Student: The target is the MxaH protein from Methylosinus.

Target sequence: MSAPRLAALCATLAALLCACNDANPQQPPAVEVTRKDELPKWLTPIDRVDPAYWLAARKSGGAPVDEGREARLRAALEVGAAHFLESPRMLANRTAQLADMMAEIGAAEDEAESIESLARVAAATGSKQTFGDLCQHYFNLRKQGATRDSALADLRERYSAQNRGQ

Starting minibinder: QSKEDVDEDPLELSDLLLSQLEPKITKEELKEIKKGIKEGKFVEVLKKWAKKDKDIRDYYEKMKPYLE

A model of the two together, with the target as the first chain:
Amino acid sequence: MSAPRLAALCATLAALLCACNDANPQQPPAVEVTRKDELPKWLTPIDRVDPAYWLAARKSGGAPVDEGREARLRAALEVGAAHFLESPRMLANRTAQLADMMAEIGAAEDEAESIESLARVAAATGSKQTFGDLCQHYFNLRKQGATRDSALADLRERYSAQNRGQ
Amino acid sequence: QSKEDVDEDPLELSDLLLSQLEPKITKEELKEIKKGIKEGKFVEVLKKWAKKDKDIRDYYEKMKPYLE
């Protein structure tokens, strides 16, 4: 009783040769912004700038962006997107803001390290967190004199206690 | 690039604005900003502070066609 309906399925699969077009066109690409003198202060949805490129370019001082640094920032933003509620664009904005605030208190840190470290804090809690909240709390602890390691440990304990109440 | 295409999370943007403003404003001003955001008056908050802060003004003028 094997119906010959399988022949119709083969014909529809042949019609899906349009799948070749998926390799080319409809991904909205990361738009390359190559105008170095017009890097936006905040990365908005209409800027059409790749967030990892934007973060790397902010610190290049006009030099070509380091591809290794950009790649690390991209990987860090992808990890952050898995653990934080914010979009990669807003993760990048908050990272830049934290970096500027840390520099003002003489405690400049690498941006990729900041994302990675705070993502590990969020991961330990077992739920997605707000990156902006972690950034602000981390900065406040550091401004009050905590070391990087003690501040991260404090955040981990605080946000893990939040999960134990679930 | 219509209003529908603007990906604005009011909480993310409000946190960014507050972080930029906190060292520049009074506690009363901060409370007023938080209240306006909680009441859904985010564009009004942006307009007010665009008059007082260059970075907020640059953001508001860029995004204005998409926010209003």
């Amino acid at each position: 009783m094997s119906a010959p309906r399988l022949a119709a399925l083969c014909a529809t699969l042949a019609a899906l040769l349009c799948a070749c077009n998926d390799a080319n066109p409809q991904q909205p690409p990361a738009v390359e912004v190559t105008r170095k003198d017009e890097l936006p202060k905040w990365l908005t949805p209409i800027d059409r700038v790749d967030p990892a490129y934007w973060l790397a370019a902010r610190k290049s001082g006009g030099a070509p962006v380091d591809e290794g640094r950009e790649a690390r920032l991209r990987a860090a933003l992808e990890v952050g997107a898995a653990h934080f509620l914010e979009s990669p664009r807003m993760l990048a904005n908050r990272t830049a803001q934290l970096a500027d605030m840390m520099a003002e208190i003489g405690a400049a840190e690498d941006e990729a390290e900041s994302i990675e470290s705070l993502a590990r804090v969020a991961a330990a809690t077992g739920s997605k967190q707000t990156f902006g909240d972690l950034c602000q709390h981390y900065f406040n602890l550091r401004k009050q004199g905590a070391t990087r390691d003690s501040a991260l440990a404090d955040l981990r304990e605080r946000y893990s206690a939040q999960n134990r109440g679930q | 690039q219509s209003k529908e295409d603007v990906d604005e999370d009011p909480l993310e943007l409000s946190d960014l604005l507050l972080s930029q403003l906190e060292p520049k404003i009074t506690k009363e001003e901060l409370k007023e900003i938080k209240k306006g955001i909680k009441e859904g008056k985010f564009v009004e908050v942006l307009k007010k502070w665009a008059k007082k802060d260059k970075d907020i003004r640059d953001y508001y003028e860029k995004m204005k066609p998409y926010l209003e």

All structures and outcomes here are predictions from computer-built complexes, not measurements.

What does p.Ser19Thr/p.Asp58Trp do to the binder?

Tutor: It ranks better than the start and becomes the reference, the design that further mutations build on. Thr19, in helix 1, keeps serine's hydrogen bond to target Arg94, adds packing against Arg94 and Gln97, and makes a backbone hydrogen bond to the latter. In helix 4, Asp58 has no steady partner, whereas Trp58 lies against target Trp42 and Thr44. The pose also shifts, and neither mutation can be credited alone.

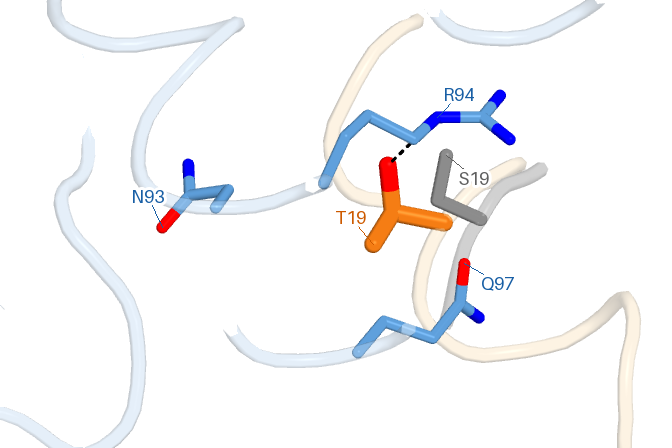
The p.Ser19Thr site, with the old side chain gray, the new one orange, and target Asn93, Arg94 and Gln97 blue. Here and below, any dashes link polar atoms that lie close in one sampled model; the text counts only contacts that most of the models share.

Student: How does p.Glu22Gly/p.Tyr59Phe compare?

Tutor: It scores far below the reference, with no reliable placement on the target. Glycine cannot make Glu22's salt bridge to target Arg94, and phenylalanine lacks the hydroxyl of Tyr59, which rests against target Thr44 and Pro45. This trial cannot separate the two losses.

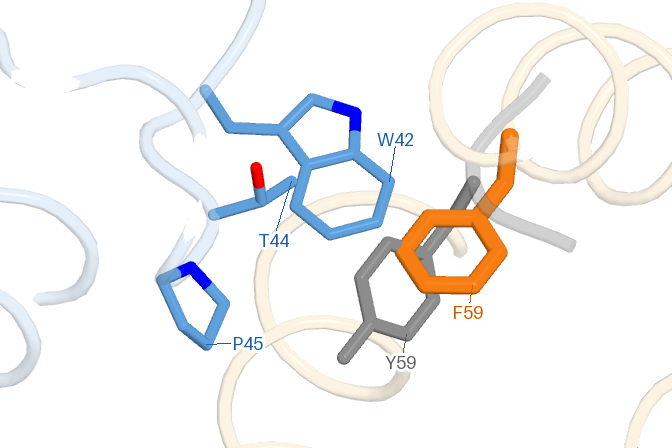
The p.Tyr59Phe site with target Trp42, Thr44 and Pro45.

Student: And p.Asp15Asn/p.Tyr59Phe?

Tutor: That pair ranks far worse, again without a trustworthy pose. Binder Asp15, which sits against target Met90, loses its charge. Suspicion falls on the shared p.Tyr59Phe, though neither trial isolates it.

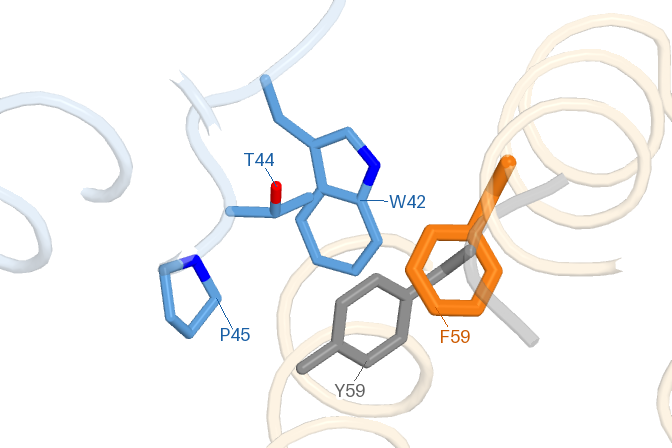
Target Trp42, Thr44 and Pro45 around p.Tyr59Phe.

Student: What about p.Pro23Thr?

Tutor: It is expected to hurt. Pro23, in the loop after helix 1, grazes target Gln97 and Met101, while threonine finds no lasting contact. The pose shifts, and binder Glu12 loses its salt bridge and backbone hydrogen bond to target Arg89. Proline's rigid ring may help position the neighboring helix.

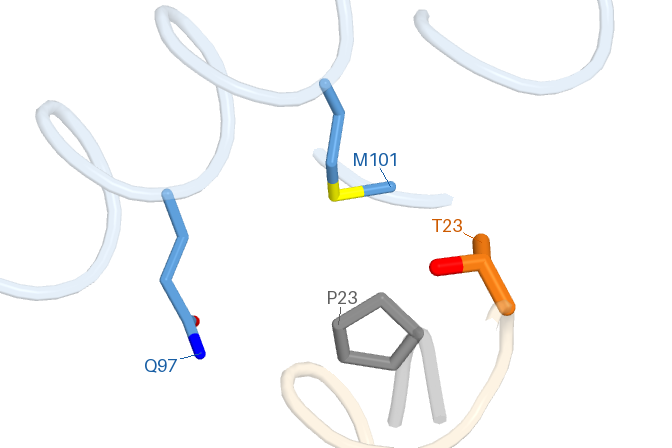
The p.Pro23Thr site with target Gln97 and Met101.

Student: What happens with p.Lys62Gly?

Tutor: It ranks far worse, and no dependable complex emerges. Lys62, in helix 4, lies along target Thr44 and Ile46 and forms a salt bridge with target Asp47. Glycine offers neither packing nor charge, and its flexibility may also weaken the helix.

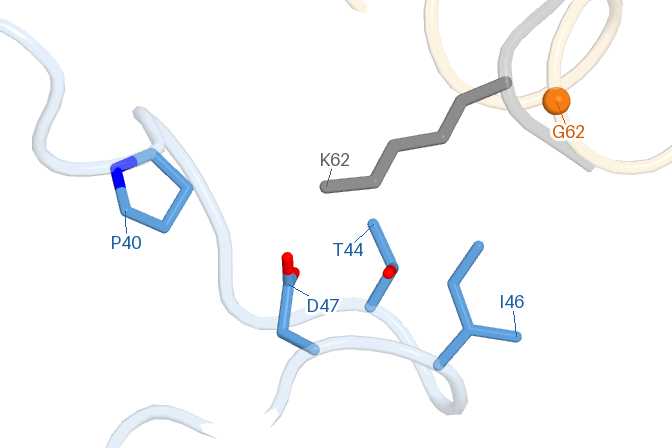
The p.Lys62Gly site with target Pro40, Thr44, Ile46 and Asp47.

Student: How does p.Ile56Ala fare?

Tutor: It scores far above the reference and replaces it. Neither side chain at this helix 4 position steadily touches the target. Elsewhere, binder Pro23 settles against target Gln97, while binder Glu12 loses contact with target Ser87 and Met90. These changes do not explain so large a gain; perhaps the smaller residue lets the binder's helices fit together differently.

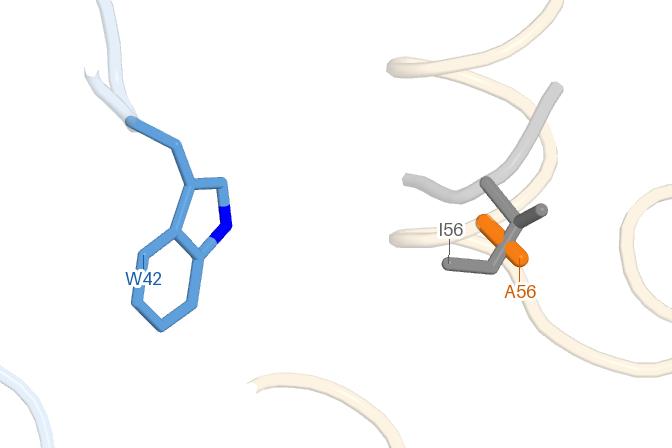
The p.Ile56Ala site with target Trp42.

Student: What does p.Asp15Thr do?

Tutor: It is expected to reduce affinity sharply. In this reference, Asp15 both touches target Met90 and forms a salt bridge with target Arg94. Threonine keeps only the packing, and binder Thr19 loses its hydrogen bond to that arginine too. The missing charge probably matters, as may threonine's branching near the helix backbone.

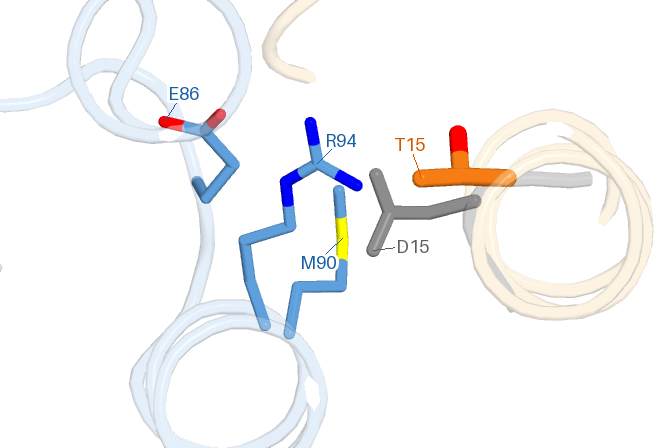
The p.Asp15Thr site with target Glu86, Met90 and Arg94.

Student: And p.Glu8Leu/p.Trp58Asp?

Tutor: This ranks better, and both mutations are carried forward. Leu8, in a loop, brushes target Pro45, where Glu8 has no steady contact. Restoring Asp58 gives up tryptophan's packing against target Pro40, Lys41, Trp42 and Thr44. Meanwhile, binder Glu12 gains packing with target Pro45 and Met90, and binder Glu22 a hydrogen bond to target Gln136. Either mutation could be responsible, but the tryptophan's broad contact appears dispensable.

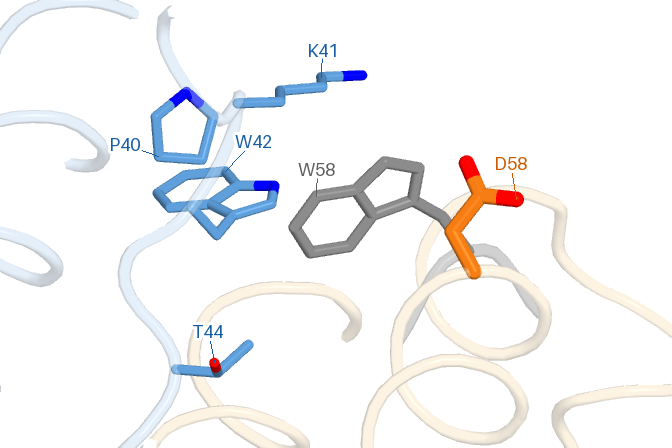
The p.Trp58Asp site with target Pro40, Lys41, Trp42 and Thr44.

Student: Where does p.Asp15Leu/p.Tyr59Phe land?

Tutor: It scores far below the new reference. Leu15 loses the salt bridge to target Arg94 and only skims target Met90, while Phe59 still meets target Thr44 as tyrosine does. The visible damage centers on helix 1, where Thr19 also loses its hydrogen bond to the arginine, but p.Tyr59Phe may contribute.

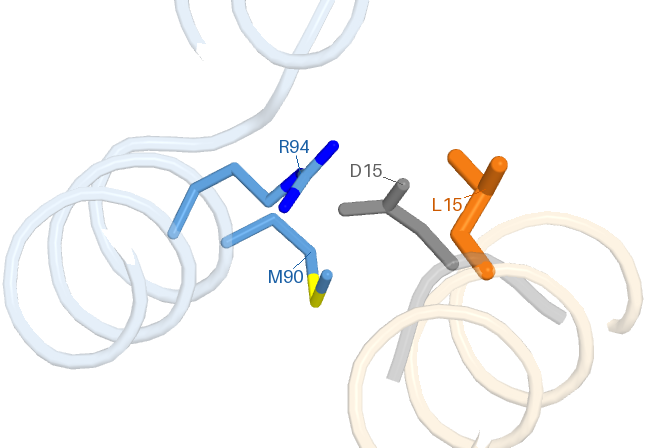
The p.Asp15Leu site with target Met90 and Arg94.

Student: What about p.Lys62Ile?

Tutor: It ranks about the same, so Lys62 stays. Isoleucine preserves the packing against target Thr44 and Ile46 without the salt bridge to target Asp47. Set beside the glycine trial, this suggests that a side chain covering that patch matters more than its charge.

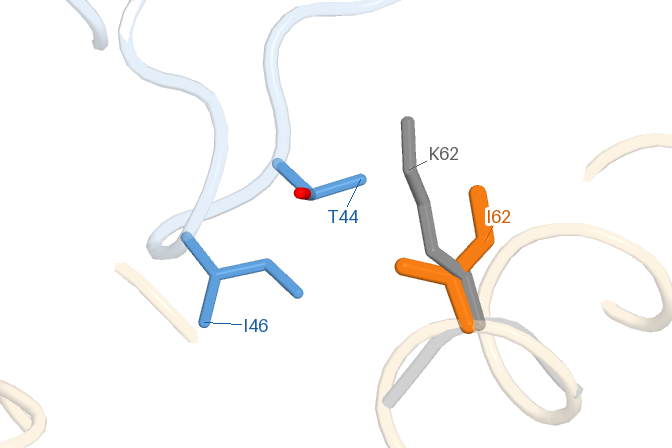
The p.Lys62Ile site with target Thr44 and Ile46.

Student: How does p.Glu22Asp compare?

Tutor: It is expected to hurt badly, and the binder has no convincing pose. Glu22, in helix 1, pairs with target Arg94 and both touches and hydrogen-bonds to target Gln136. Aspartate keeps the charge but is one carbon shorter and less suited to helices. It might place that charge awkwardly, though without a pose the cause stays uncertain.

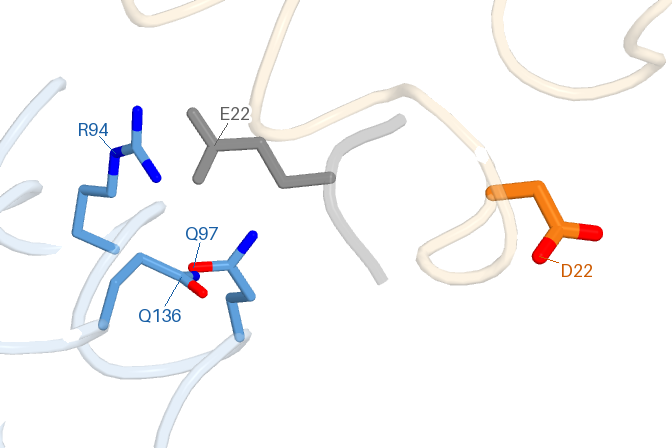
The p.Glu22Asp site with target Arg94, Gln97 and Gln136.

Student: And p.Asp15Glu?

Tutor: That ranks worse. Glu15 retains the packing with target Met90 and the salt bridge to target Arg94, but its longer side chain brings negative charge near target Glu86. Repulsion there is a plausible cost.

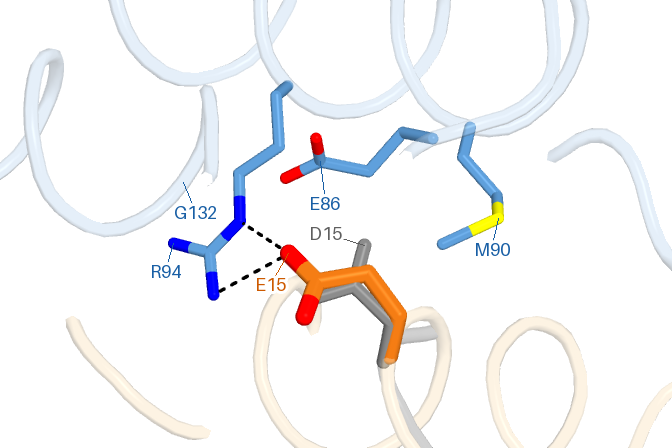
The p.Asp15Glu site with target Glu86, Met90, Arg94 and Gly132.

Student: What comes of p.Asp55Val/p.Tyr66Arg?

Tutor: Together they are expected to reduce affinity greatly. Both sit in helix 4. Val55 trades aspartate's packing and salt bridge with target Lys41 for contact with target Trp42. Arg66 still meets target Ile46, but puts a charged group in place of an aromatic ring beside that nonpolar residue. Either change could be costly.

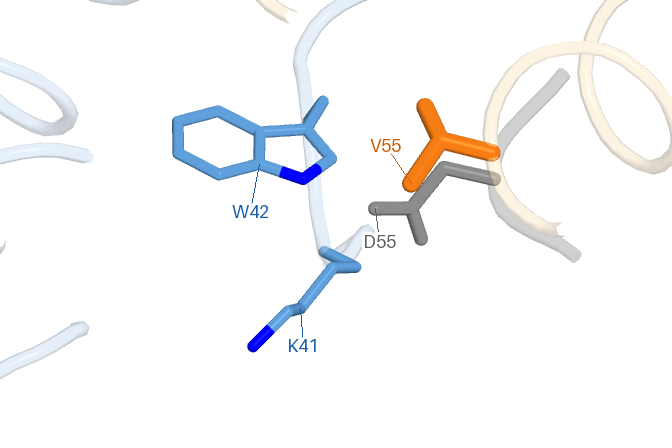
The p.Asp55Val site with target Lys41 and Trp42.

Student: What about p.Gln20Ile/p.Glu22Gly?

Tutor: It scores roughly level with the reference and is not kept. Ile20 rests against target Trp42, as glutamine does. Gly22 gives up target Arg94 and Gln136 and merely grazes target Gln97. Either Glu22's contacts are dispensable or Ile20 compensates, so lost contacts alone may not explain the p.Glu22Asp result.

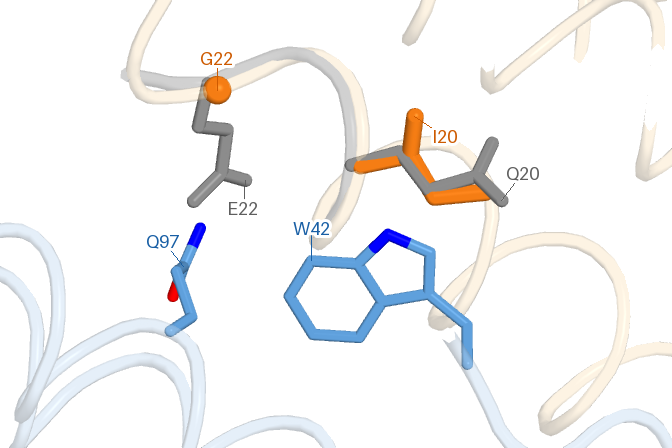
The p.Gln20Ile/p.Glu22Gly sites with target Trp42 and Gln97.

Student: How does p.Glu22Phe/p.Asp58Glu fare?

Tutor: It ranks far worse, leaving the binder's placement uncertain. Phe22 puts a bulky nonpolar ring where glutamate meets the target's polar Arg94 and Gln136, while Glu58 lengthens a residue with no steady target contact. The ring seems the likelier cause, but it is not tested alone.

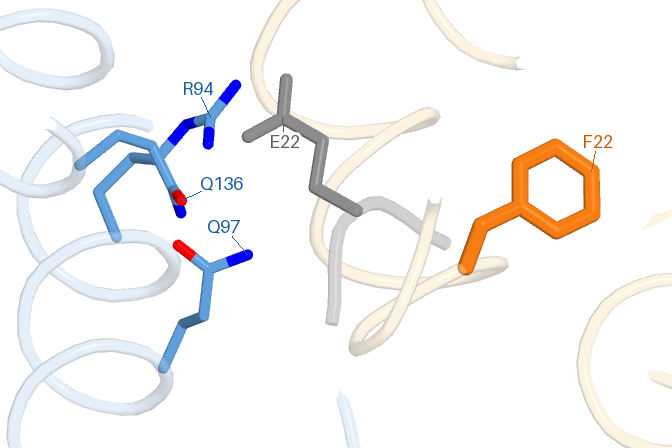
The p.Glu22Phe site with target Arg94, Gln97 and Gln136.

Student: And p.Asp15Gly?

Tutor: It scores below the reference. Glycine loses the salt bridge to target Arg94 and most of the contact with target Met90, and binder Glu22 loses its hydrogen bond to target Gln136. The penalty is milder than threonine's, suggesting that shape matters here alongside charge.

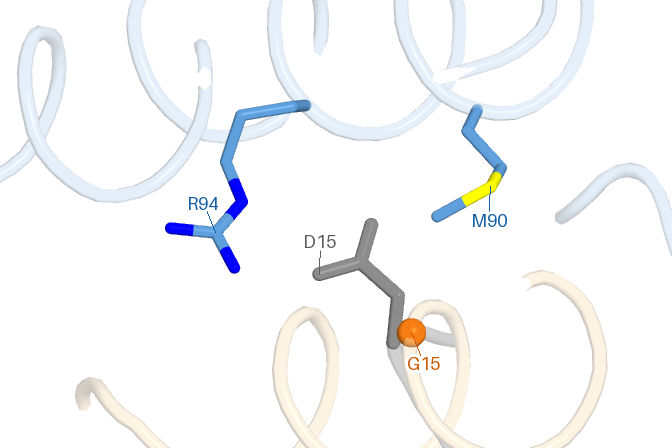
The p.Asp15Gly site with target Met90 and Arg94.

Student: What does p.Met63Tyr do?

Tutor: It is expected to hurt greatly. Met63, in helix 4, nestles against target Pro45 and Ile46. Tyrosine keeps both and adds target Thr44, but binder Tyr59 loses that threonine and binder Leu13 loses the proline. The rigid ring may crowd out neighbors that flexible methionine accommodates.

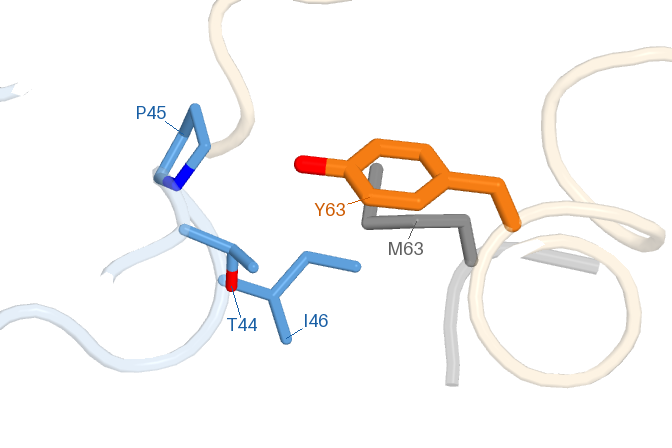
The p.Met63Tyr site with target Thr44, Pro45 and Ile46.

Student: Which design ranks best overall?

Tutor: The one carrying p.Glu8Leu/p.Ser19Thr/p.Ile56Ala, with Asp58 as in the starting sequence. It ranks far better than the start, and its interface is predicted with confidence.

Final sequence: QSKEDVDLDPLELSDLLLTQLEPKITKEELKEIKKGIKEGKFVEVLKKWAKKDKDARDYYEKMKPYLE

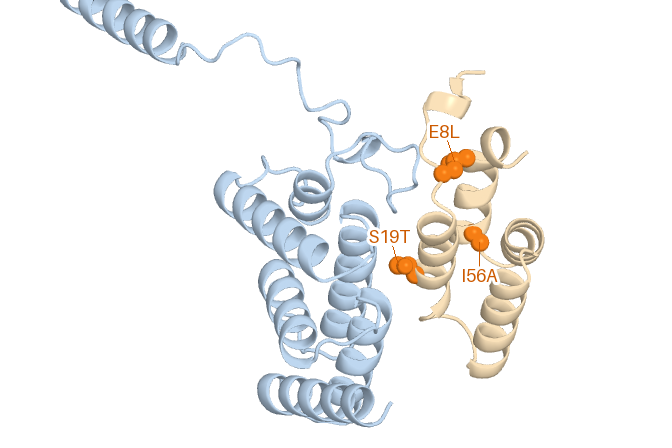
The whole final complex, with the target pale blue, the binder pale orange and side chains that differ from the start as orange spheres.

Student: So what does this target want from a binder?

Tutor: The predictions favor covering two patches. Against the target's helical face, they prefer a short acid at binder position 15, meeting target Met90 and Arg94. Binder Glu12 pairs with target Arg89, Thr19 offers packing and hydrogen bonds, Glu22 reaches polar partners, and Pro23 is preferred just beyond the helix.

Along the target loop from Lys41 to Asp47, the favored binder supplies an acid at position 55 and packing from Leu16, Tyr59, Met63 and Tyr66, with lysine or isoleucine at 62. Away from direct contact, small Ala56 is strongly preferred to isoleucine.

The predictions disfavor replacing binder Asp15, shortening Glu22 to aspartate, stripping position 62 to glycine and enlarging Met63 to tyrosine. Phe22, Val55, Glu58, Phe59 and Arg66 also warrant caution, although the evidence against them comes only from paired mutations.